# Reviewing a minibinder against shikimate kinase

A methionine on a glycine-rich loop of shikimate kinase lies in the middle of this site, flanked by short helices and a long loop. The target comes from Microbacteriaceae, and the binder has 64 residues.

Target sequence: MTSPADGVGAVVLVGPMGAGKTSIGRRVARALALPFTDTDAEIVRAHGPIADIFVRDGEERFRALERDAVRTAVERPGVVALGGGAVLAPETRALLRAHRVVLLDVDETAIAHRIRGQKRPLLNGGTDPVAEWKRIRDARAPLYAEVADAVFDTSRGPTQGAVDRIVAWVRGEGPADHEPSARTARTEEDT

Starting binder: MDDDESYEVRFERNDDGQRVVRFYSYRGDKRTLLRELKLPPKPLSDERLRMAIFYMVYEVLIKD

Predicted starting complex, target first:
């Protein structure tokens, strides 16, 4: 609204790895004159690279660190980028209801271009990294949809274009690229 | 344009005898080590190892 009311929430960016949450989020924060936090970066700073955490302590420990990082980051106004798996935690999804949540969506073609090579690494289990990314993204898609207030497609175009659209939406000055699905069926016919 | 670049994940031992996972790139005949992940003496579960390798690979390939 217009008042800087107590409890003005964070602007939270969610979405799959590679969607641009950090680069876009930092620019959105600058444009809104708000601080920027990347929860994965906070974890890495305190505990080392995520791959090493998985080796040393396992996924459950990383998810606990992730939940705590998210809770801390949204205590104050700001732009907060979450890791791709943060929405797995029901506690986090419940917490996000108090905040404006922007889903940055990216398709597998864009990811393939960002890691394009003629030959790809064999992951443990022999899986194409783009296929593995897609499997993980698709499994999480319902959770992203559950928490998102607005969806922006970051597959194409310059990063600044997405930043400008997100900033406009946060200010009430422009639309999202897409609506979360079920509740907008009637309004599509008015265009 | 590029000459083809390919990648490989290998299970090896370092000079100290520790088991490691190494992530290499190949460009022509040249092999470059991109990242190394040191493994503990006790074997990890398959899923923990798979996810660790996934994060290691994406840390290198996706800069965002």
């Amino acid at each position: 609204m217009t008042s800087p009311a107590d409890g003005v929430g964070a602007v939270v960016l969610v979405g799959p790895m590679g969607a641009g949450k950090t680069s876009i989020g930092r620019r959105v924060a600058r444009a809104l004159a708000l601080p920027f936090t990347d929860t994965d970066a906070e974890i890495v700073r305190a505990h080392g690279p995520i791959a090493d955490i998985f080796v040393r302590d396992g996924e459950e420990r990383f998810r606990a660190l992730e939940r705590d990082a998210v809770r801390t980051a949204v205590e104050r106004p700001g732009v907060v980028a979450l890791g791709g798996g943060a929405v797995l935690a029901p506690e986090t999804r419940a917490l996000l209801r108090a905040h404006r949540v922007v889903l940055l969506d990216v398709d597998e073609t864009a990811i393939a271009h960002r890691i394009r090579g003629q030959k790809r690494p064999l992951l443990n289990g022999g899986t194409d990294p783009v296929a593995e990314w897609k499997r993980i993204r698709d499994a999480r898609a319902p959770l992203y949809a559950e928490v998102a207030d607005a969806v922006f497609d970051t597959s194409r175009g310059p990063t600044q274009g997405a930043v400008d659209r997100i900033v406009a939406w946060v200010r009430g000055e422009g639309p999202a690229d897409h609506e979360p699905s079920a509740r907008t069926a009637r309004t599509e016919e008015d265009t | 344009m590029d000459d083809d670049e390919s990648y490989e994940v290998r299970f090896e031992r370092n000079d100290d005898g520790q088991r490691v996972v190494r992530f290499y790139s190949y460009r022509g005949d040249k092999r470059t080590l991109l990242r190394e992940l040191k493994l503990p003496p006790k074997p990890l579960s398959d899923e923990r190892l798979r996810m660790a390798i996934f994060y290691m690979v994406y840390e290198v390939l996706i800069k965002d």

All structures and binding outcomes here come from computation, not measurement.

The binder's helix lies across target Met17, Phe54 and Trp133. Its first two strands meet the long loop at target Pro121, while its third strand and the following loop cover target Val55. Each candidate changes the working design, meaning the best so far, and is compared with it.

## 1. Phe54Met

Binder Phe54, on the helix, rests against target Met17, Glu132, Trp133 and Ile136. Carrying Phe54Met, the design probably binds no differently, and the working design stays. Methionine keeps Glu132 and Ile136, while binder Tyr58 gains a hydrogen bond to the target's Trp133 backbone and binder Ile62 reaches target Met17. These neighbors may make up for the missing ring.

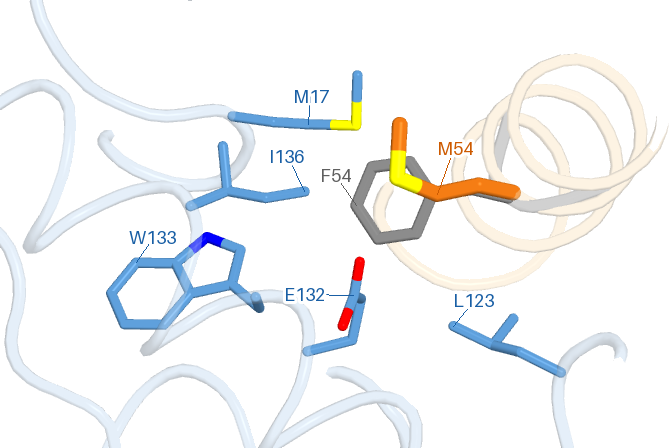
Phe54Met near target Met17, Glu132, Trp133 and Ile136, with the old side chain gray, the new one orange and target residues blue. These views use one predicted model apiece and draw its polar contacts as dashes; the text counts only contacts that most of the models share.

## 2. Val9Ile/Asp64Leu

Binder Val9, on the first strand, grazes target Pro121 and Leu122. The terminal Asp64 touches target Gly20 and hydrogen-bonds to the Thr22 backbone. The Val9Ile/Asp64Leu variant is predicted to bind about as well and is not kept. Ile9 reaches target Leu123, while Leu64 only brushes the glycine-rich loop. Either both changes matter little, or added packing offsets the lost hydrogen bond.

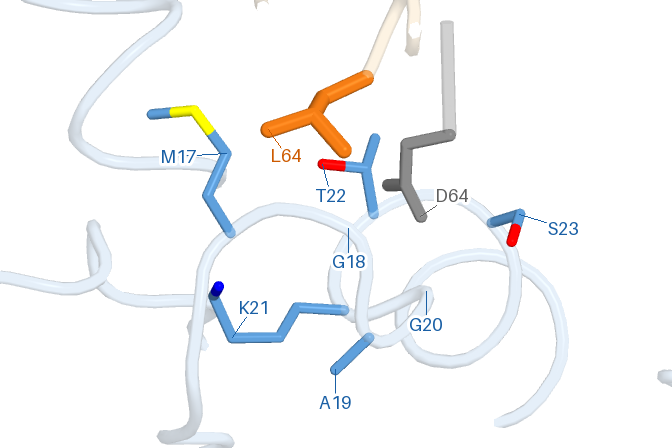
Asp64Leu beside target Met17, Gly18, Gly20 and Thr22.

## 3. Leu39Phe/Glu59Gln

Binder Leu39, in the loop after the third strand, leans on target Val55. Binder Glu59, on the helix, skims target Pro49 and Ala51. Against the target, Leu39Phe/Glu59Gln makes for a far worse predicted binder and is dropped. Phe39 finds no lasting contact, and Gln59 just brushes target Ile50. The ring may fit poorly around Val55, though the lost charge could also matter.

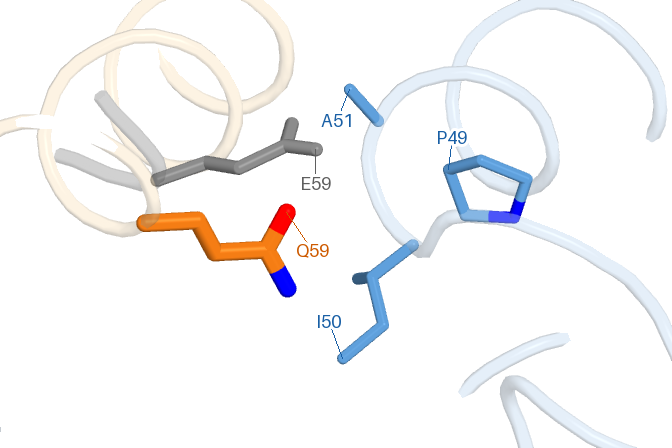
Glu59Gln near target Pro49, Ile50 and Ala51.

## 4. Tyr7Phe

Binder Tyr7, on the first strand, lies against target Arg120 and Pro121. With Tyr7Phe, predicted binding is no different, so the working design stands. The ring now meets target Arg116, which also forms a salt bridge with binder Glu5, while binder Ile53 loses target Asn124. The hydroxyl appears dispensable, with contacts traded for no net gain.

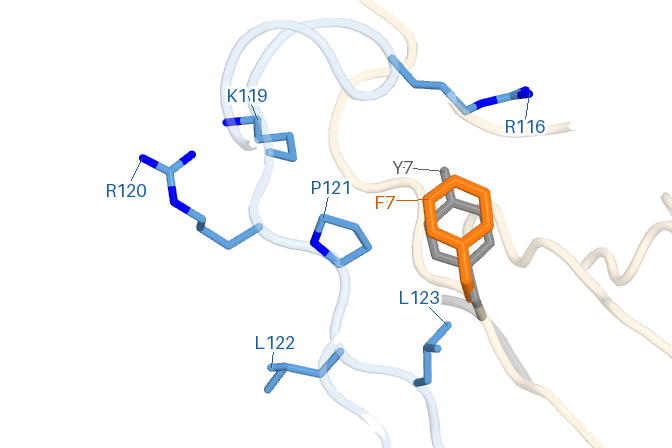
Tyr7Phe among target Arg116, Arg120 and Pro121.

## 5. Val9Ile/Phe54Tyr

Binder Val9 sits at the edge of the long loop, and binder Phe54 contacts target Met17, Glu132, Trp133 and Ile136. The Val9Ile/Phe54Tyr variant is expected to bind about as well and is set aside. Tyr54 keeps the same partners, suggesting room for a hydroxyl. Ile9 gains target Leu123 and a backbone hydrogen bond with Asn124, but binder Ile53, Val57 and Tyr58 give up packing, which may cancel the gain.

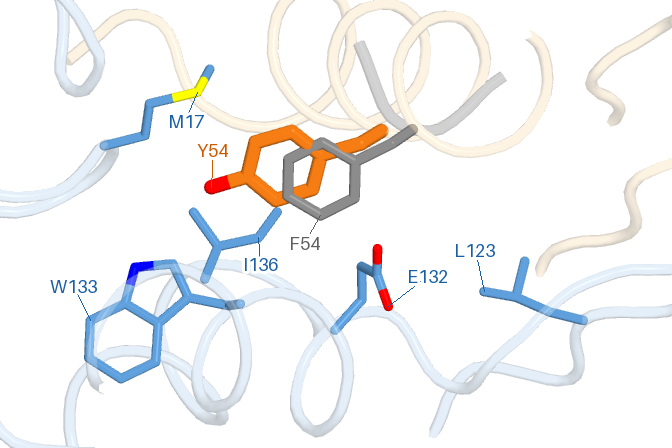
Phe54Tyr beside target Met17, Glu132, Trp133 and Ile136.

## 6. Tyr55Ala/Leu61Gln

Binder Tyr55 spans target Met17, Ile50, Ala51 and Phe54, while Leu61, at the helix's end, touches target Ile115. Tyr55Ala/Leu61Gln makes for a worse binder in the model and is discarded. Ala55 falls short of Met17 and Ile50. Gln61 keeps Ile115 and hydrogen-bonds to the target's Arg116 backbone. Lost hydrophobic coverage is a plausible cause, but neither change is tested alone.

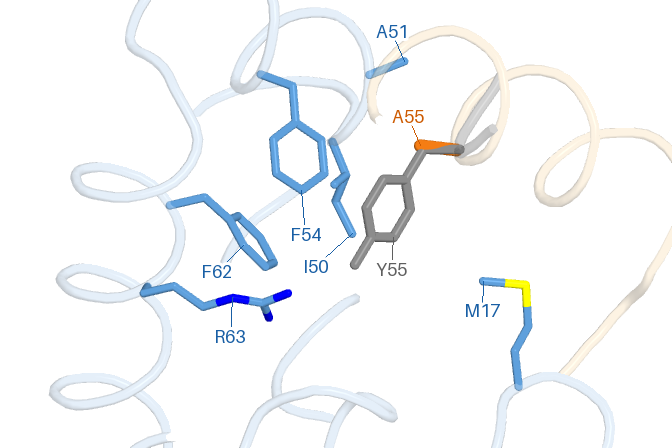
Tyr55Ala facing target Met17, Ile50, Ala51 and Phe54.

## 7. Val9Tyr

Binder Val9 makes only glancing contact with target Pro121 and Leu122. Carrying Val9Tyr, the design probably binds no differently, and valine stays. Tyrosine extends to target Gly125 and Gly126 and hydrogen-bonds to the Thr127 backbone. Meanwhile binder Tyr7, Ile53 and Val57 lose contacts along the same loop, so the larger residue seems to redistribute the grip without strengthening it.

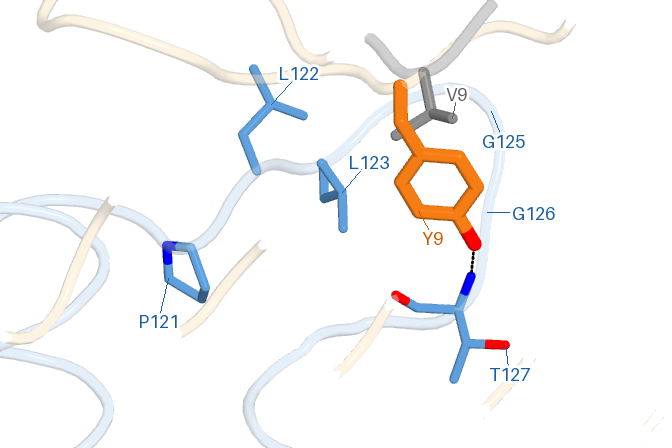
Val9Tyr along the target loop from Pro121 to Thr127.

## 8. Leu37Ala

Binder Leu37, on the third strand, nestles against target Ala51, Asp52 and Val55. The Leu37Ala variant is predicted to bind far worse and is rejected. Alanine hardly reaches Asp52 and Val55, and the binder's helix loses some contact with target Asn124 and Glu132. Leucine's bulk probably both covers this target helix and steadies the binder's placement.

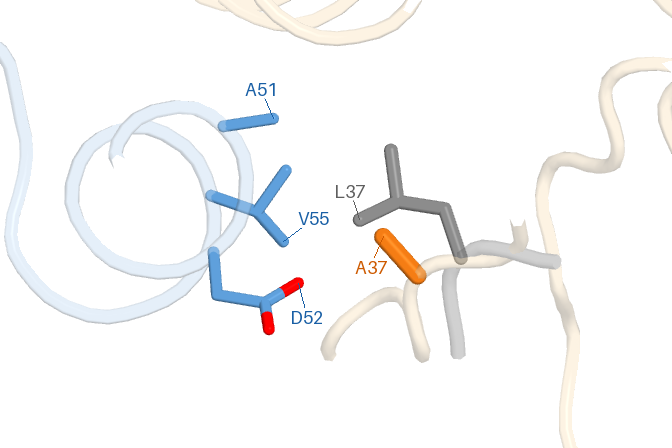
Leu37Ala opposite target Ala51, Asp52 and Val55.

## 9. Phe23Ser/Arg48Glu

Binder Phe23, on the second strand, presses on target Pro121, and Arg48, early in the helix, touches target Gly58. Against the target, Phe23Ser/Arg48Glu makes for a worse predicted binder and is not kept. Ser23 has no stable partner. Glu48 hydrogen-bonds to the backbone of target Glu59 but brings like charges together. Repulsion, an uncovered proline or both could be responsible.

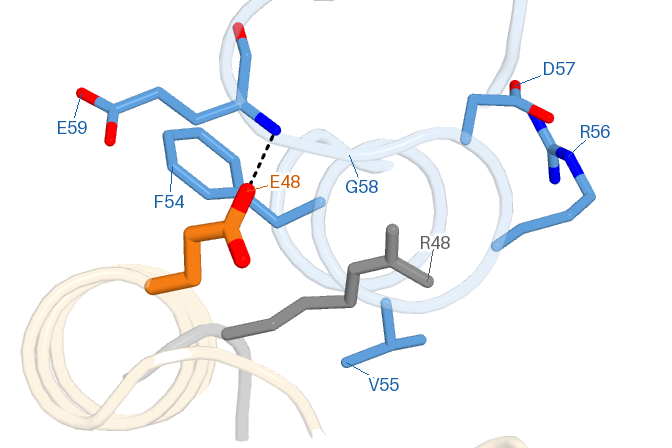
Arg48Glu near target Gly58 and Glu59.

## 10. Met51Phe

Binder Met51, on the helix, contacts target Phe54. Carrying Met51Phe, the design is probably a weaker binder, so methionine remains. The ring keeps target Phe54 and adds Ile136, and binder Phe54 gains target Leu123. These added contacts do not explain the decline; a rigid ring may fit less comfortably than a flexible chain.

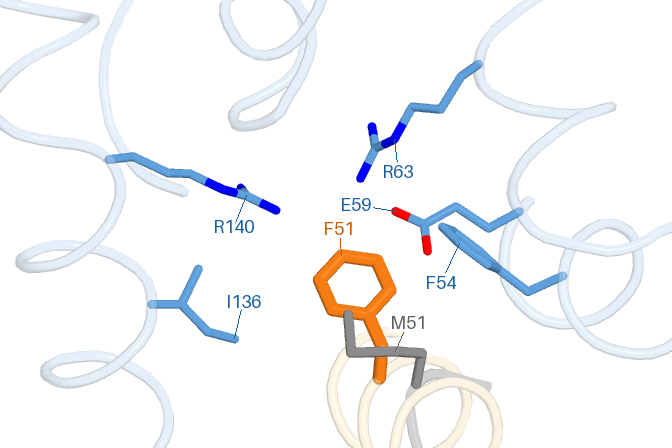
Met51Phe between target Phe54 and Ile136.

## 11. Arg48Leu

Binder Arg48 touches target Gly58 without forming a salt bridge. The Arg48Leu variant is predicted to bind better and becomes the working design. Leucine settles against target Phe54 and Val55, and binder Tyr7 picks up target Arg116. A nonpolar side chain likely suits this hydrophobic patch better than a charged one, extending the cover that binder Leu37 and Leu39 provide.

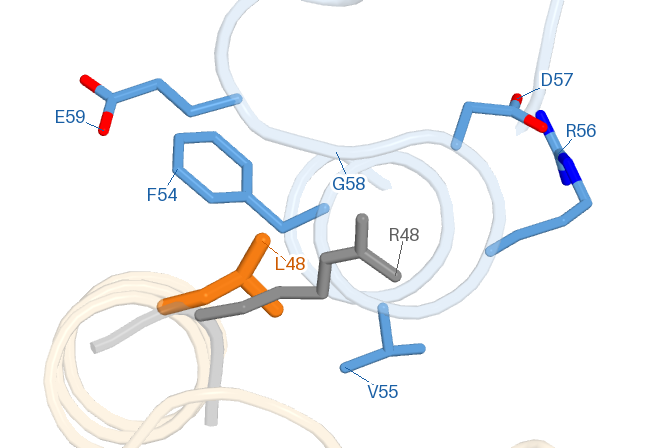
Arg48Leu beside target Phe54, Val55 and Gly58.

## 12. Phe54Leu

With Leu48 in place, binder Phe54 still lies against target Met17, Glu132, Trp133 and Ile136. Phe54Leu makes for essentially unchanged predicted binding, and phenylalanine stays. Leucine touches target Met17 and Pro129 instead. As methionine suggested, this position does not seem to require an aromatic ring.

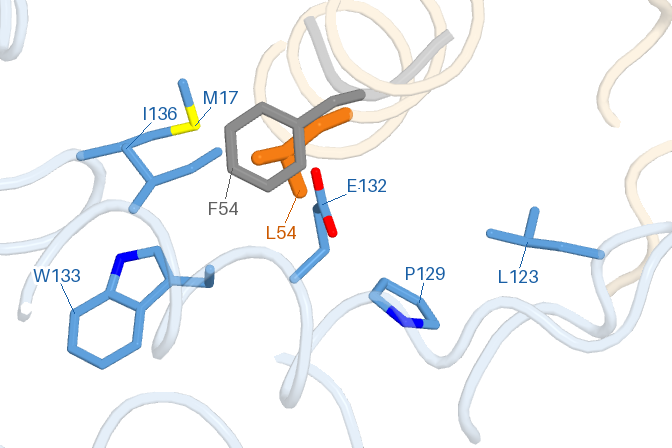
Phe54Leu among target Met17, Pro129, Trp133 and Ile136.

## 13. Ala52Asn

Binder Ala52, on the helix, only skims target Ala51, Phe54 and Val55. Carrying Ala52Asn, the design is probably a much weaker binder, and the change is dropped. The complex cannot be placed with confidence, so its contacts are unknown. A larger, polar side chain may crowd this nonpolar spot or disturb the binder's own fold.

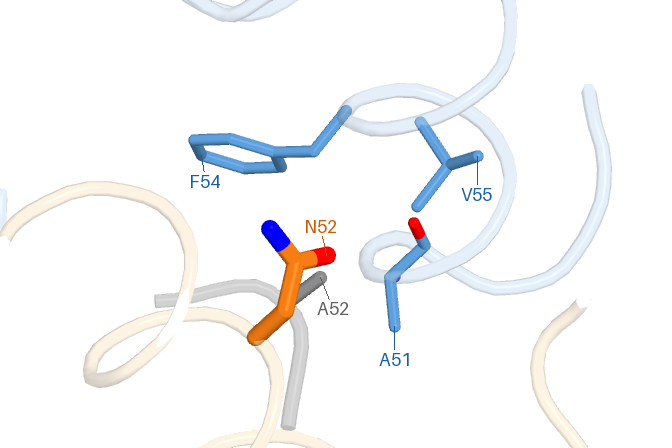
Ala52Asn near target Ala51, Phe54 and Val55.

## 14. Tyr7Phe/Phe23Leu

In the working design, binder Tyr7 touches target Arg116, Gly117 and Pro121, and binder Phe23 also meets Pro121. The Tyr7Phe/Phe23Leu variant is predicted to bind better, and both changes join Leu48 in the working design.

Both residues keep their partners. Phe7 adds a backbone hydrogen bond with target Lys119, and binder Leu61 adds one with target Arg116, although Leu48 releases target Val55 and Asp64 loosens from the glycine-rich loop. The smaller pair may let the long loop seat more closely. Tyr7Phe alone was neutral before Leu48 arrived, and Phe23Leu is never isolated, so the credit belongs to the pair.

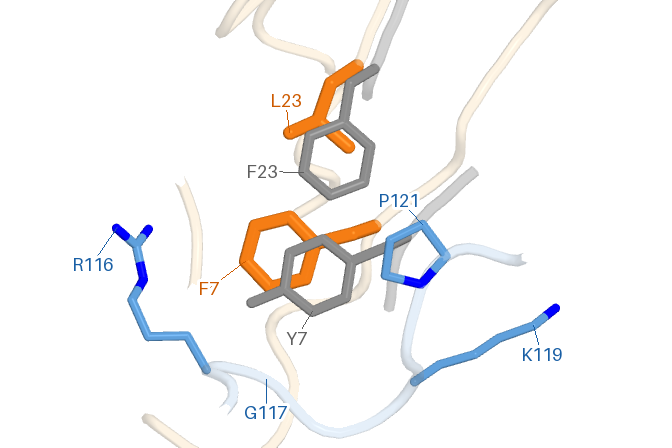
Tyr7Phe/Phe23Leu around target Arg116, Gly117, Lys119 and Pro121.

## 15. Leu49Met/Phe54Ile

On the binder's helix, Leu49 touches target Asn124, and Phe54 contacts target Met17, Leu123, Glu132, Trp133 and Ile136. Against the target, Leu49Met/Phe54Ile makes for a worse predicted binder and is discarded. Met49 holds no lasting contact, Ile54 keeps only Glu132 and Ile136, and binder Phe7 and Leu23 both lose target Pro121. Met54 had the same reduced contacts without penalty, so a loosened long loop may matter more, though either change could cause it.

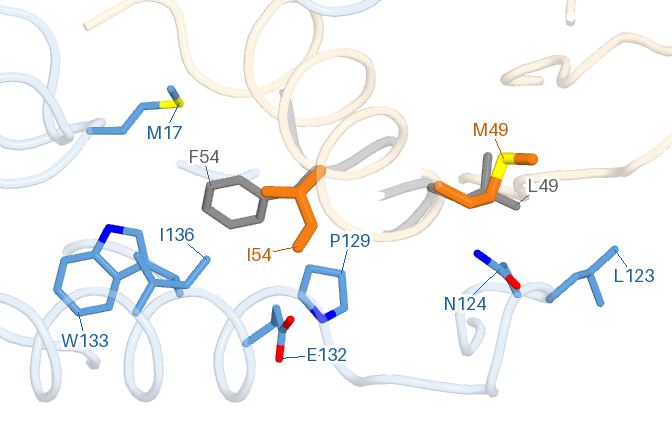
Leu49Met/Phe54Ile near target Met17, Asn124, Glu132 and Ile136.

## 16. Arg31Glu

Binder Arg31, on the third strand, has no stable contact with the target. Carrying Arg31Glu, the design probably binds no differently, and arginine stays. Glutamate also finds no partner. Binder Arg50 is no longer close to the like-charged target Arg135, without evident benefit. Position 31 likely lies too far from the interface for its charge to matter much.

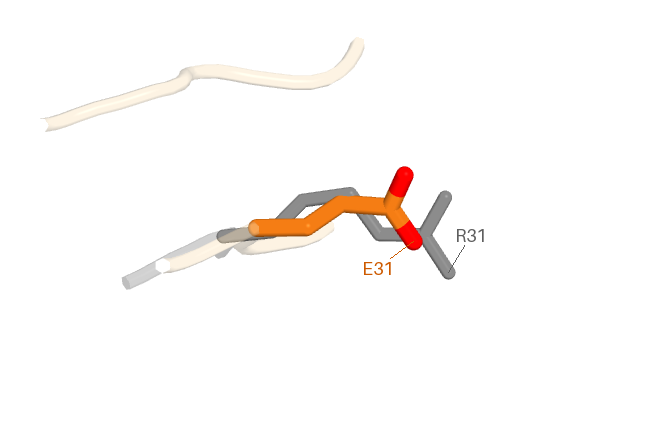
Arg31Glu, with no target residue close enough to be drawn.

## The resulting design

The best design is candidate 14, carrying Tyr7Phe/Phe23Leu/Arg48Leu. It is predicted to bind far better than the starting binder, and its modelled interface is confident.

Final binder: MDDDESFEVRFERNDDGQRVVRLYSYRGDKRTLLRELKLPPKPLSDELLRMAIFYMVYEVLIKD

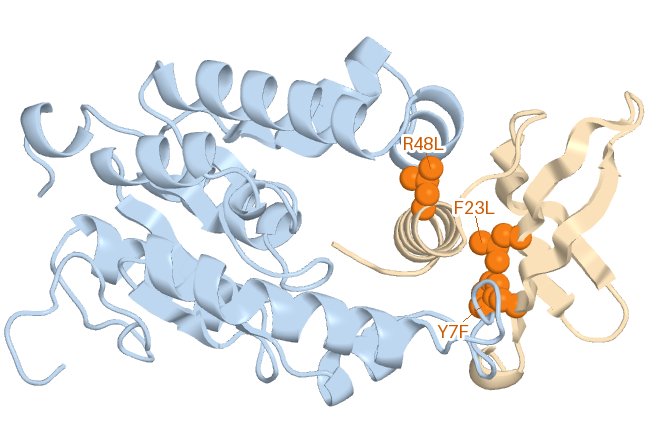
The whole final complex, with the target pale blue, the binder pale orange and the side chains that differ from the start as orange spheres.

## What the predictions favor

The predictions favor nonpolar cover over target Ala51, Phe54 and Val55. Leucine suits binder positions 37 and 48, with flexible methionine at 51 and small alanine at 52. Avoid alanine at 37, phenylalanine at 51 and asparagine at 52. Leu39 and Tyr55 are worth keeping, although the evidence comes from paired changes.

Along the target's long loop, the favored arrangement is binder Phe7 and Leu23 against Pro121, with backbone hydrogen bonds to Arg116 and Lys119, and binder Leu49 against Asn124. Serine at 23, glutamate at 48, methionine at 49, isoleucine at 54 and glutamine at 61 each appear only in pairs with weaker predicted binding.

Near target Met17 and Trp133, binder position 54 accepts phenylalanine, methionine, leucine or tyrosine. Tyr58 packs there too, and salt bridges link binder Glu5, Arg35 and Arg50 to target Arg116, Asp52 and Glu132, but these binder residues are untested. Positions 9, 31 and 64 tolerate the changes tried without gain. Overall, the predictions favor a snug hydrophobic fit over added bulk.